The binder, a nanobody, covered a largely helical, acid-rich surface of a CdiI immunity protein domain-containing protein from Actinomycetes. Tyrosines and a leucine lay among the glutamates there, and the adjoining loops supplied a histidine and a proline. Every structure and binding effect described here was computed, not measured.

Target sequence: MDMEKIQYLAQAYFHQDYDLEAEEPIQILTEFRDGEPPEVVEELRGAMERVLSSGVCEEELAALWLDRAGACYDPRQDGIEMSVWFRQMIDALV

Starting binder: EVQLVESGGRLVRTGGSLRLSCAASGRTFSELAFGWFRQAPGKEREVVAAINPNGTFIWHADFVKGRFTISRDNAKNTVYLQMNSLKPEDTAVYYCAARDGGRSSSGIRYWGQGTQVTVSS

Structure prediction before any mutation:
Amino acid sequence: MDMEKIQYLAQAYFHQDYDLEAEEPIQILTEFRDGEPPEVVEELRGAMERVLSSGVCEEELAALWLDRAGACYDPRQDGIEMSVWFRQMIDALV
Amino acid sequence: EVQLVESGGRLVRTGGSLRLSCAASGRTFSELAFGWFRQAPGKEREVVAAINPNGTFIWHADFVKGRFTISRDNAKNTVYLQMNSLKPEDTAVYYCAARDGGRSSSGIRYWGQGTQVTVSS
């Protein structure tokens, strides 16, 4: 339930060819915000807020993003902590 | 500019099957990512399925998994939604939507006008 829209973002936007769609990964969130229906955007933002507020550790966030949601972008390769990445995504949807 | 035209929506019985089509024109079809959305009376629009430009990644919403399949035929510039095991809850207007799959895309930018699917008890 909370995972469904995170999976939508990860699989439909952060698929294996995501870097052909944007030079910076965070731009993908801006494209999602600007193009998707507002109710879809708000559902995604709320789901990510609830994940961060649950207090999960960095390894659990990585598993959620990479394994459960299926994203092909790993922010840690850019030196970005998973909690910071989730915050950046949430802020990009405002 | 991209123009999208949905077709194939009609009245079907519970348990029946239906295939929706979305014909796209106006831009190179193979550069577009597509999605199917639906909106029932009095409800918010919801994403049903999505497919990337080369068709290698496909997403389906949980409420349709195992029953609906999105696909694309780049030779015919057409996206499909195969709908099996239809239920009254699937009654809605179904919309095809597209976005650029290349760099500097701005998300979903093109919508069809919709096709009505009605599933009777």
């Amino acid at each position: 339930m909370d995972m469904e829209k995170i999976q939508y973002l990860a699989q439909a936007y952060f698929h294996q060819d995501y870097d052909l769609e944007a030079e910076e990964p965070i731009q993908i969130l801006t494209e999602f915000r600007d193009g998707e229906p507002p109710e879809v955007v708000e559902e995604l933002r709320g789901a990510m807020e609830r994940v961060l507020s649950s207090g999960v550790c960095e390894e659990e966030l990585a598993a959620l993003w990479l394994d459960r949601a299926g994203a092909c972008y790993d922010p840690r390769q850019d030196g970005i902590e998973m909690s910071v990445w989730f915050r950046q995504m949430i802020d990009a949807l405002v | 500019e991209v123009q999208l035209v949905e077709s194939g929506g009609r009245l079907v019985r519970t348990g029946g099957s239906l295939r929706l089509s979305c014909a796209a024109s106006g831009r190179t079809f193979s550069e577009l990512a597509f999605g199917w959305f639906r909106q029932a009376p009095g409800k918010e629009r919801e994403v049903v399925a999505a497919i990337n430009p080369n068709g290698t990644f496909i997403w389906h919403a949980d409420f349709v998994k195992g029953r609906f399949t999105i696909s694309r035929d780049n030779a015919k510039n057409t996206v499909y939604l195969q709908m099996n095991s239809l239920k009254p809850e699937d009654t809605a207007v179904y919309y095809c939507a597209a976005r650029d799959g290349g760099r500097s895309s701005s998300g979903i930018r093109y919508w069809g006008q919709g096709t009505q699917v009605t599933v009777s008890s």

Numbering is sequential along each chain and follows no antibody scheme. A script chose the edits, all in the binder, and applied them to the working design, meaning the best one so far.

## Candidate 1: positions 106 and 107

Ser106 to Gly and Gly107 to Ala altered CDR3 residues that only grazed the target around Glu31 and Gly35. All told, the variant was predicted to bind far more weakly than the starting design. No reliable pose emerged. With so little contact at stake, a change in loop shape may have been responsible.

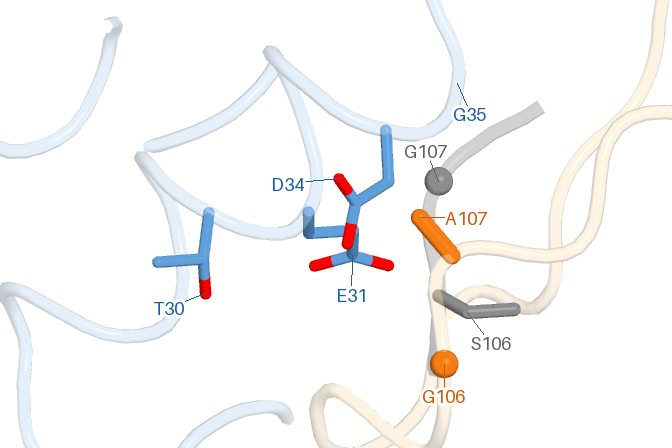
Ser106 to Gly and Gly107 to Ala near target Glu31, Asp34 and Gly35, with old side chains gray, new ones orange and target residues blue. Only one of the repeated predictions is pictured each time, with dashes for its possible hydrogen bonds; the discussion ignores those that don't recur across predictions.

## Candidate 2: positions 59 and 99

Trp59 to Val shrank a CDR2 residue lying against target Tyr8 and Gln11. Arg99 to Trp replaced a CDR3 residue that hydrogen-bonded to the target's Ala12 backbone, rested on Tyr13 and formed a salt bridge with Glu21. Much weaker binding than the working design's was expected. The binder could not be placed with confidence, and losing either the broad ring at 59 or the charge at 99 could have mattered.

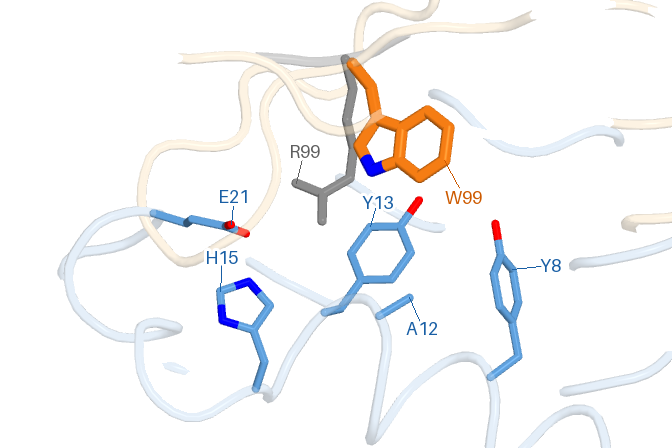
Arg99 to Trp, overlaid on the earlier pose, near target Ala12, Tyr13 and Glu21.

## Candidate 3: positions 50 and 52

Ala50 to Val and Asn52 to Asp fell in CDR2, where the alanine brushed target Tyr8 and Ala12, and the asparagine target His15. The edits left a weaker predicted binder, with an uncertain pose. Valine may have crowded the helix, or the acidic surface may have repelled aspartate.

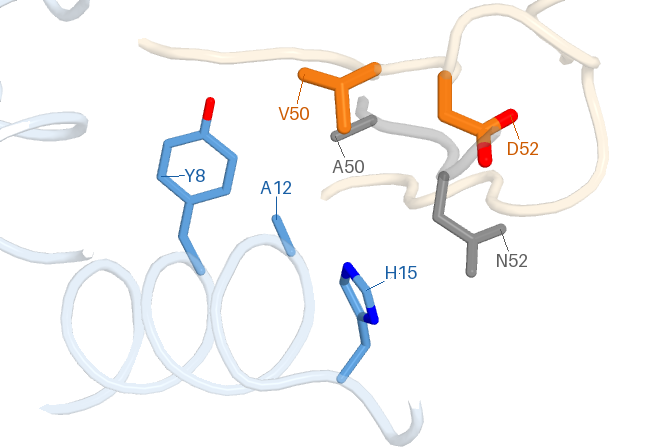
Ala50 to Val and Asn52 to Asp near target Tyr8, Ala12 and His15.

## Candidate 4: positions 99 and 106

Arg99 to Lys changed the salt-bridge partner of target Glu21, and Ser106 to Gly removed a side chain just reaching target Glu31, Asp34 and Gly35. With these edits, the prediction was that the binder might well bind less avidly. Its position was unresolved. Lysine kept the charge but lacked arginine's flat, hydrogen-bonding tip, a possible cost alongside a looser loop.

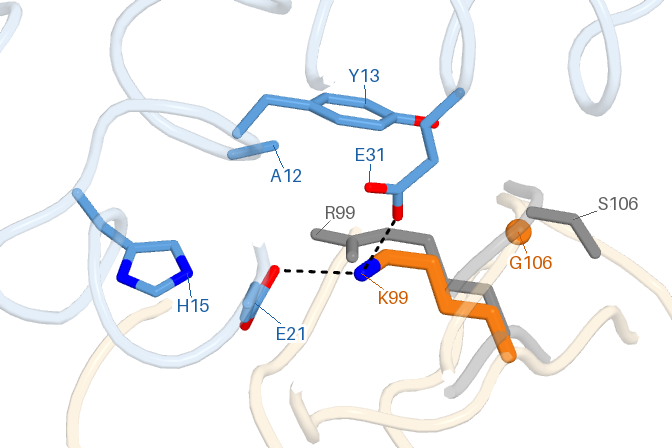
Arg99 to Lys and Ser106 to Gly near target Tyr13, Glu21 and Glu31.

## Candidate 5: positions 54 and 58

Asn54 to Ser and Ile58 to Met changed CDR2, where the asparagine skimmed target Asp17 and the isoleucine made no lasting contact. The model indicated essentially unaltered binding, and neither edit was kept.

Ser54 still skimmed Asp17, and Met58 just reached target Gln11. Gains elsewhere, including a backbone hydrogen bond from binder Gly107 to target Gly35, may have offset losses that included binder Arg99's salt bridge.

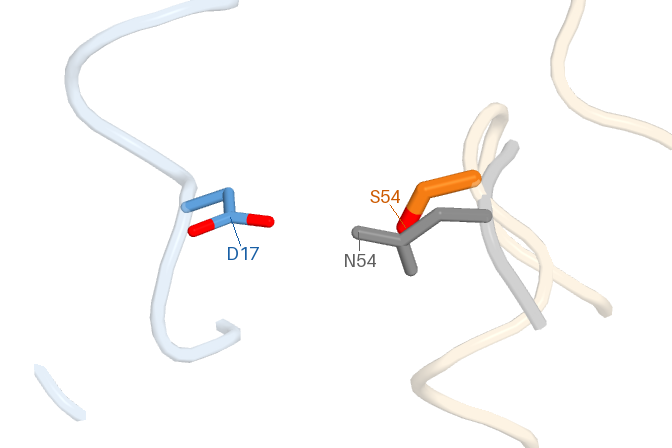
Asn54 to Ser beside target Asp17.

## Candidate 6: positions 54 and 57

Asn54 to Ser, near target Asp17, was now paired with Phe57 to Thr, which removed a CDR2 ring lying against target His15 and Gln16. Overall, the variant was predicted to bind more strongly, and it became the working design.

Thr57 sat against target Gln11 and His15, while Ser54 remained peripheral. Binder Asn52 settled against His15 too, and binder Thr56 gained a hydrogen bond to target Gln16, although some framework and CDR3 contacts lapsed. The smaller threonine perhaps let CDR2 sit closer, but it was never tested alone.

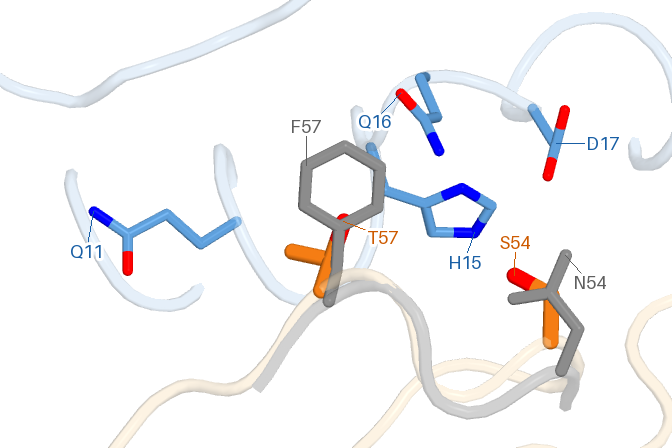
Phe57 to Thr and Asn54 to Ser near target Gln11, His15, Gln16 and Asp17.

## Candidate 7: positions 101 and 102

Gly101 to Ile and Gly102 to Leu added side chains to a CDR3 stretch that hardly reached target Leu20 and Glu21. The variant was expected to show stronger binding than the working design, and both edits were carried forward.

Ile101 lay against Leu20 and Glu21, and Leu102 against Leu20, while binder Arg103 lost its packing against Glu21. Burying the target's leucine under hydrophobic side chains probably helped, and replacing glycines may also have steadied the loop.

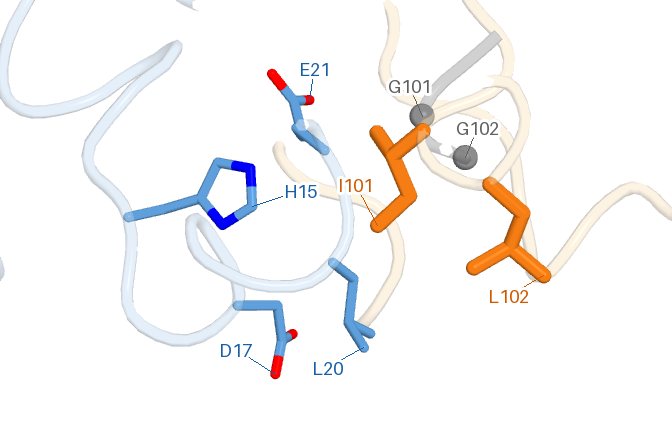
Gly101 to Ile and Gly102 to Leu near target Leu20 and Glu21.

## Candidate 8: positions 58 and 99

Ile58 to Leu changed a residue now grazing target Gln11, and Arg99 to Trp replaced the partner of target Ala12, Tyr13 and Glu21. This left a much weaker binder in the prediction, without a dependable pose. Tryptophan, bulky and unable to form a salt bridge, seemed the likelier cause.

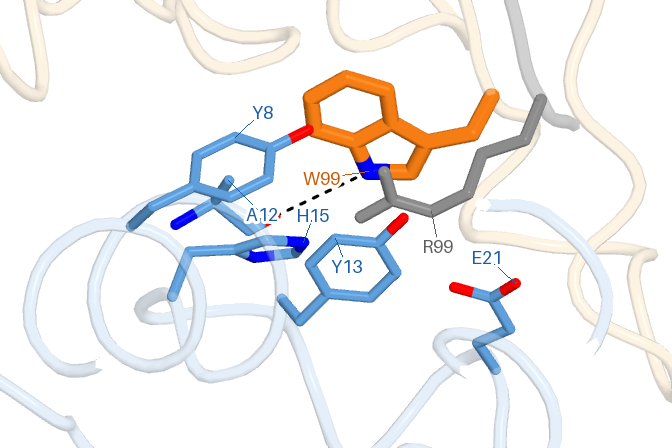
Arg99 to Trp near target Ala12, Tyr13 and Glu21.

## Candidate 9: positions 104 and 109

Ser104 to Asn and Arg109 to Leu both lay in CDR3. The serine lightly touched target Glu21 and Glu31, while the arginine hydrogen-bonded to target Tyr13 and leaned on Gly35. With these edits, the modelled binder looked likely to bind far less avidly. No clear pose was found, but leucine could supply neither that hydrogen bond nor a charge suited to the acidic surroundings.

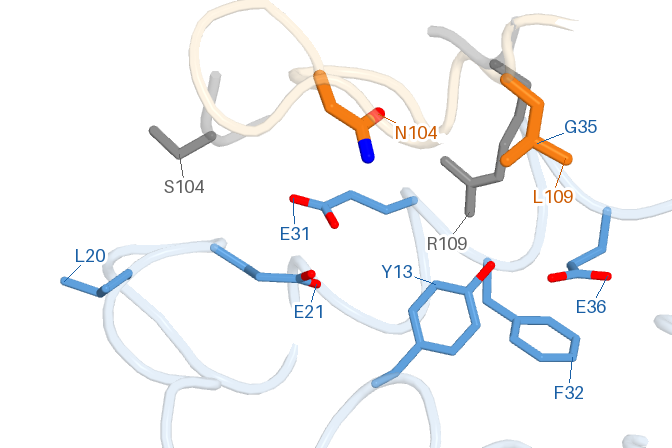
Arg109 to Leu and Ser104 to Asn, overlaid on the earlier pose, near target Tyr13, Glu21, Glu31 and Gly35.

## Candidate 10: positions 56 and 101

Thr56 to Gln lengthened the hydrogen-bond partner of target Gln16, and Ile101 to Ser shrank a residue covering target Leu20 and Glu21. The model pointed to impaired binding.

Gln56 merely brushed Gln16, Ser101 held Glu21 but not Leu20, and binder Ala50 lost its packing against target Tyr8. Both the missing hydrogen bond and the reduced hydrophobic cover plausibly contributed.

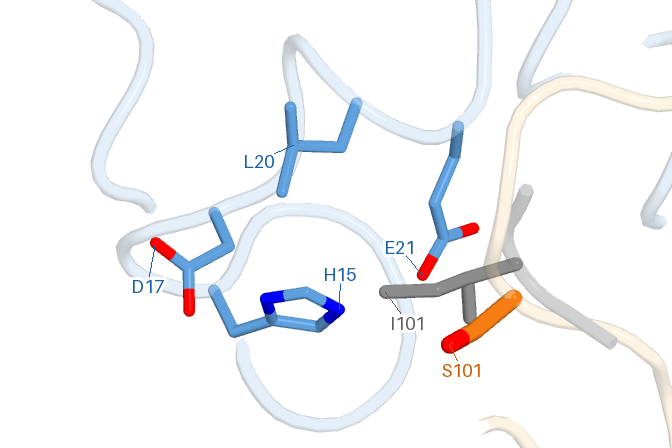
Ile101 to Ser near target Leu20 and Glu21.

## Candidate 11: positions 50 and 101

Ala50 to Gly removed a methyl group resting on target Tyr8, and Ile101 to Leu moved the branch of the side chain on target Leu20 and Glu21. All told, computed binding was far weaker. No trustworthy pose was available to explain so large an effect from such modest edits, though either site may have needed a close fit.

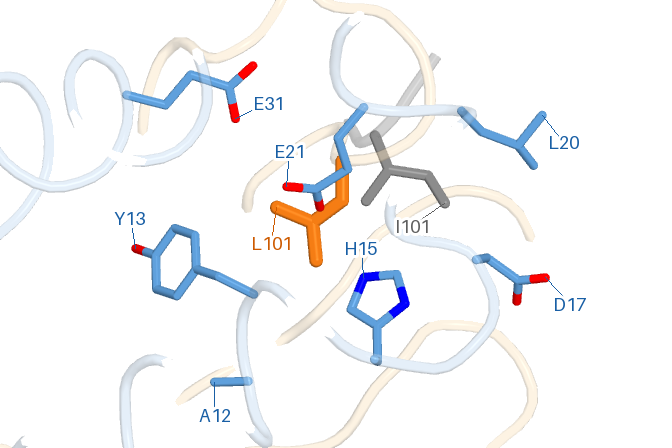
Ile101 to Leu, overlaid on the earlier pose, near target Leu20 and Glu21.

## Candidate 12: positions 50 and 109

Ala50 to Val enlarged the residue against target Tyr8, and Arg109 to His shortened the one reaching target Tyr13 and Gly35. The expectation was much weaker binding than the working design's. The pose was uncertain, but valine may have been too large, and the mostly neutral histidine a poor substitute for arginine.

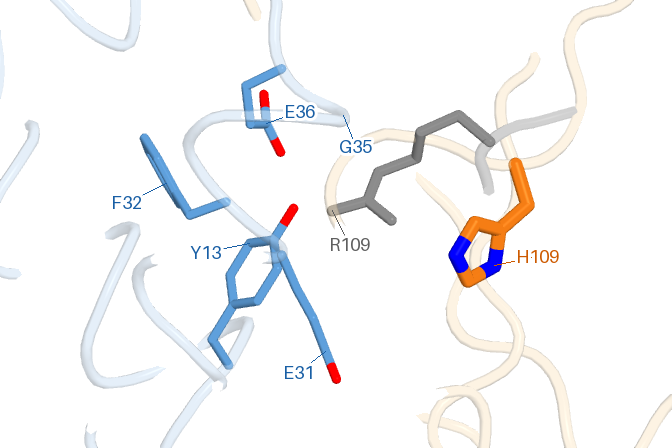
Arg109 to His, overlaid on the earlier pose, near target Tyr13 and Gly35.

## Candidate 13: positions 99 and 107

Arg99 to His replaced the link to target Ala12, Tyr13 and Glu21, and Gly107 to Lys changed a residue skirting target Asp34 and Gly35. The pair left the binder far weaker by prediction.

His99 still rested on Tyr13 but made neither the hydrogen bond nor the salt bridge, a likely cost. Lys107 found no steady partner despite the nearby acids, and new packing of binder Ile108 against target Glu31 did not compensate.

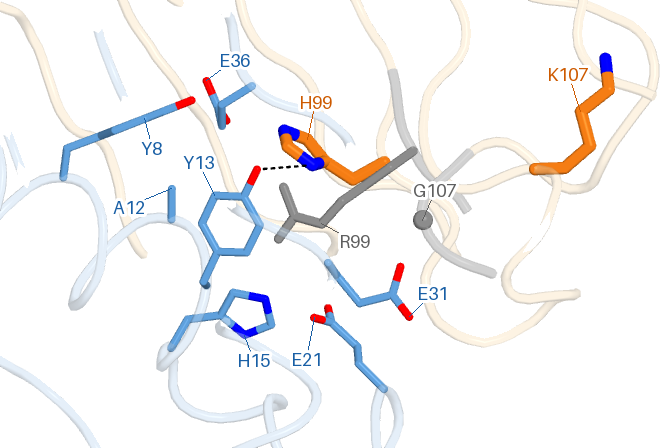
Arg99 to His and Gly107 to Lys near target Ala12, Tyr13, Glu21 and Glu31.

## Candidate 14: positions 57 and 102

Thr57 to Asp and Leu102 to Asp replaced residues lying against target Gln11 and Leu20, respectively. With both, the binder was predicted to bind much less avidly. It took up no convincing pose. The acidic target probably disfavored more negative charge, and aspartate would be a poor cover for leucine.

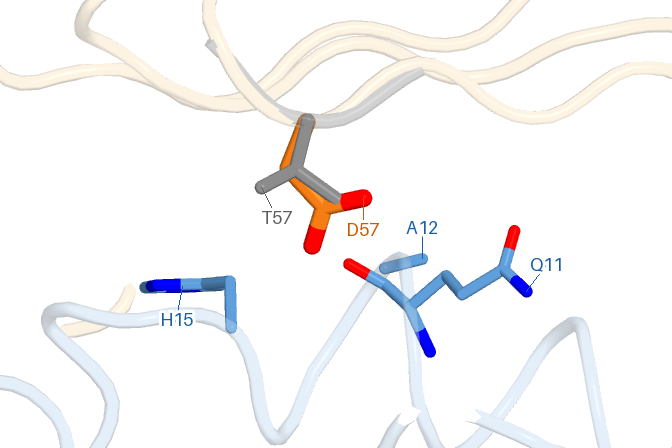
Thr57 to Asp, overlaid on the earlier pose, near target Gln11, Ala12 and His15.

## Candidate 15: positions 99 and 101

Arg99 to Lys changed the residue paired with target Glu21, and Ile101 to Arg the one nestled against target Leu20 and Glu21. The model returned severely impaired binding and no reliable placement. Extra positive charge was apparently no substitute for the shapes of the previous side chains, even beside a glutamate.

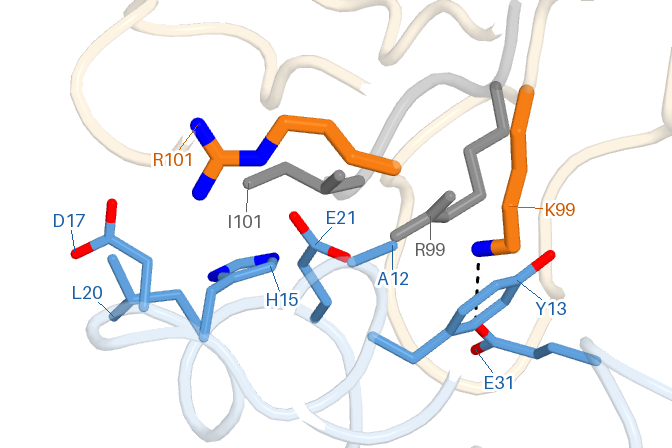
Arg99 to Lys and Ile101 to Arg near target Tyr13, Asp17, Leu20 and Glu21.

## Candidate 16: positions 57 and 101

Thr57 to Phe restored the original ring where threonine met target Gln11, and Ile101 to Phe enlarged the residue on target Leu20 and Glu21. Taken together, the edits gave far weaker predicted binding.

Phe57 lay against target Gln16, and Phe101 shifted to target His15 and Asp17. Binder Ala50 and Asn52 lost their packing and Thr56 its hydrogen bond, suggesting that one or both rings unseated CDR2.

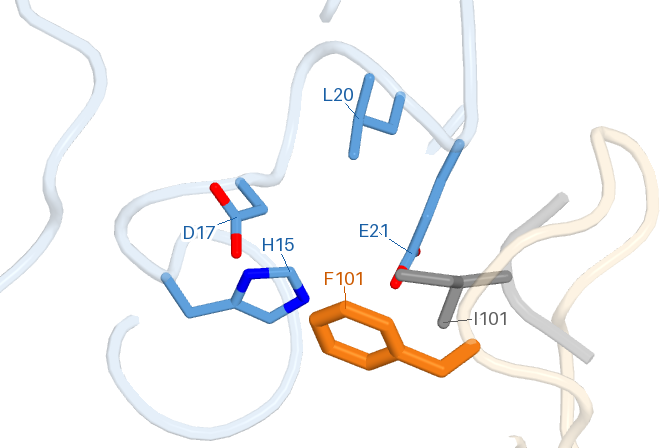
Ile101 to Phe near target His15, Asp17, Leu20 and Glu21.

## Candidate 17: positions 105 and 109

Ser105 to Phe changed a CDR3 residue whose backbone hydrogen-bonded to target Glu31, and Arg109 to Gly removed the side chain on target Tyr13 and Gly35. The variant was expected to bind much more weakly than the working design. Neither new residue kept steady contact, which probably outweighed the packing that binder Trp111 gained against target Pro37.

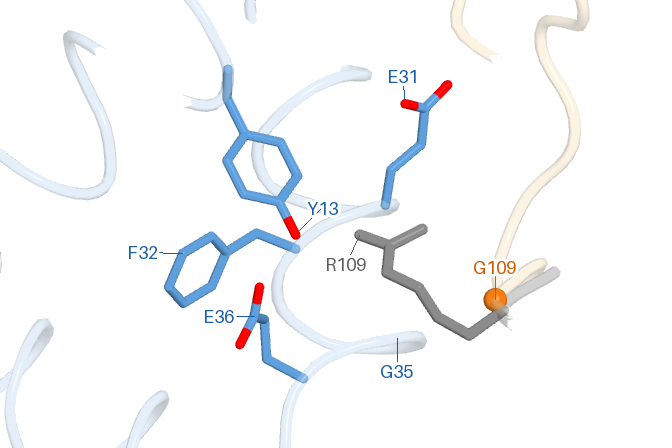
Arg109 to Gly near target Tyr13, Glu31 and Gly35.

## Candidate 18: positions 59 and 107

Trp59 to Asn removed a ring that by now spanned target Glu4, Gln7, Tyr8 and Gln11, while Gly107 to Trp added bulk where glycine grazed target Asp34 and Gly35. The edits left a far weaker computed binder with no settled pose. Asparagine was probably too small to cover the helix, and tryptophan may have distorted CDR3.

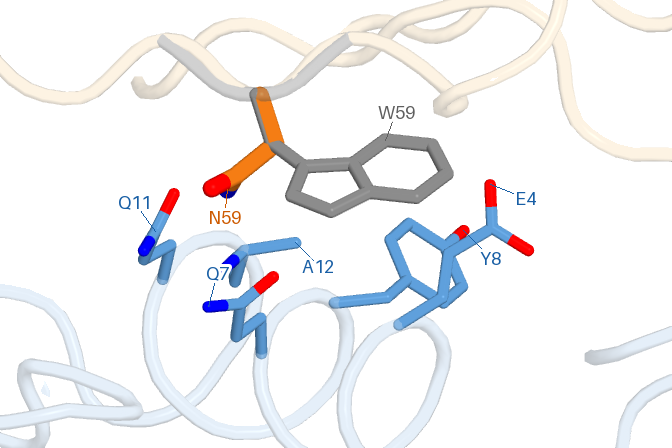
Trp59 to Asn, overlaid on the earlier pose, near target Glu4, Gln7, Tyr8 and Gln11.

## Candidate 19: positions 99 and 104

Arg99 to His again replaced the partner of target Ala12, Tyr13 and Glu21, and Ser104 to Gly trimmed a residue just touching target Glu21 and Glu31. With these edits, modelling suggested much less avid binding. The pose was undetermined, though histidine's short reach and a more flexible loop were both plausible causes.

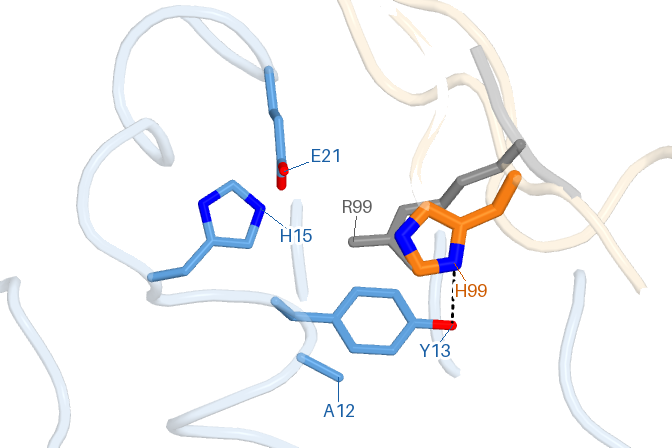
Arg99 to His near target Ala12, Tyr13 and Glu21.

## The resulting design

Candidate 7 was the best overall, carrying Asn54 to Ser, Phe57 to Thr, Gly101 to Ile and Gly102 to Leu. It was predicted to bind far more strongly than the starting design, with moderate confidence in the modelled interface.

Final binder: EVQLVESGGRLVRTGGSLRLSCAASGRTFSELAFGWFRQAPGKEREVVAAINPSGTTIWHADFVKGRFTISRDNAKNTVYLQMNSLKPEDTAVYYCAARDILRSSSGIRYWGQGTQVTVSS

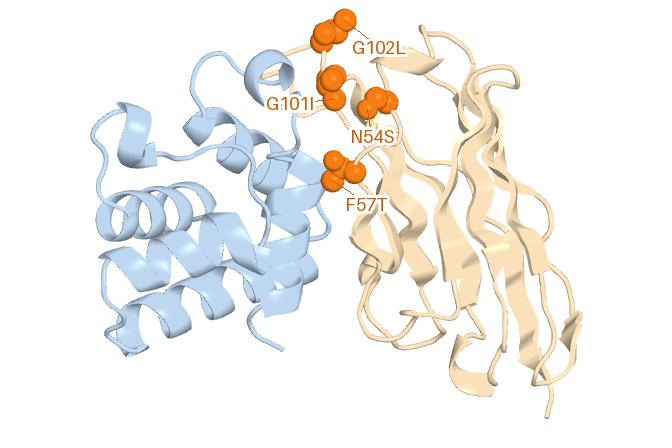
The final complex, with the target pale blue, the binder pale orange and side chains that differ from the start as orange spheres.

## What the predictions favored

In CDR3, the predictions favored arginine at 99, reaching target Ala12, Tyr13 and Glu21, and at 109, reaching target Tyr13 and Gly35. They also favored aliphatic cover for target Leu20 from Ile101 and Leu102, while the backbone of binder Ser105 held target Glu31.

In CDR2, they favored a broad aromatic at 59 along the target's first helix, with small residues nearby: alanine at 50 against target Tyr8, threonine at 56 bonding to target Gln16, and threonine at 57 against target Gln11. Binder Asn52 met target His15. The unedited framework added Phe37 and Arg45 against target Pro37, and Val47 against target Lys5 and Tyr8.

Because edits came in pairs, each single-position preference remained an inference. Predicted binding fell in every candidate that replaced binder Ala50, Trp59, Arg99, Gly107 or Arg109, exchanged Ile101 even for leucine, or brought a new aspartate to this acidic surface.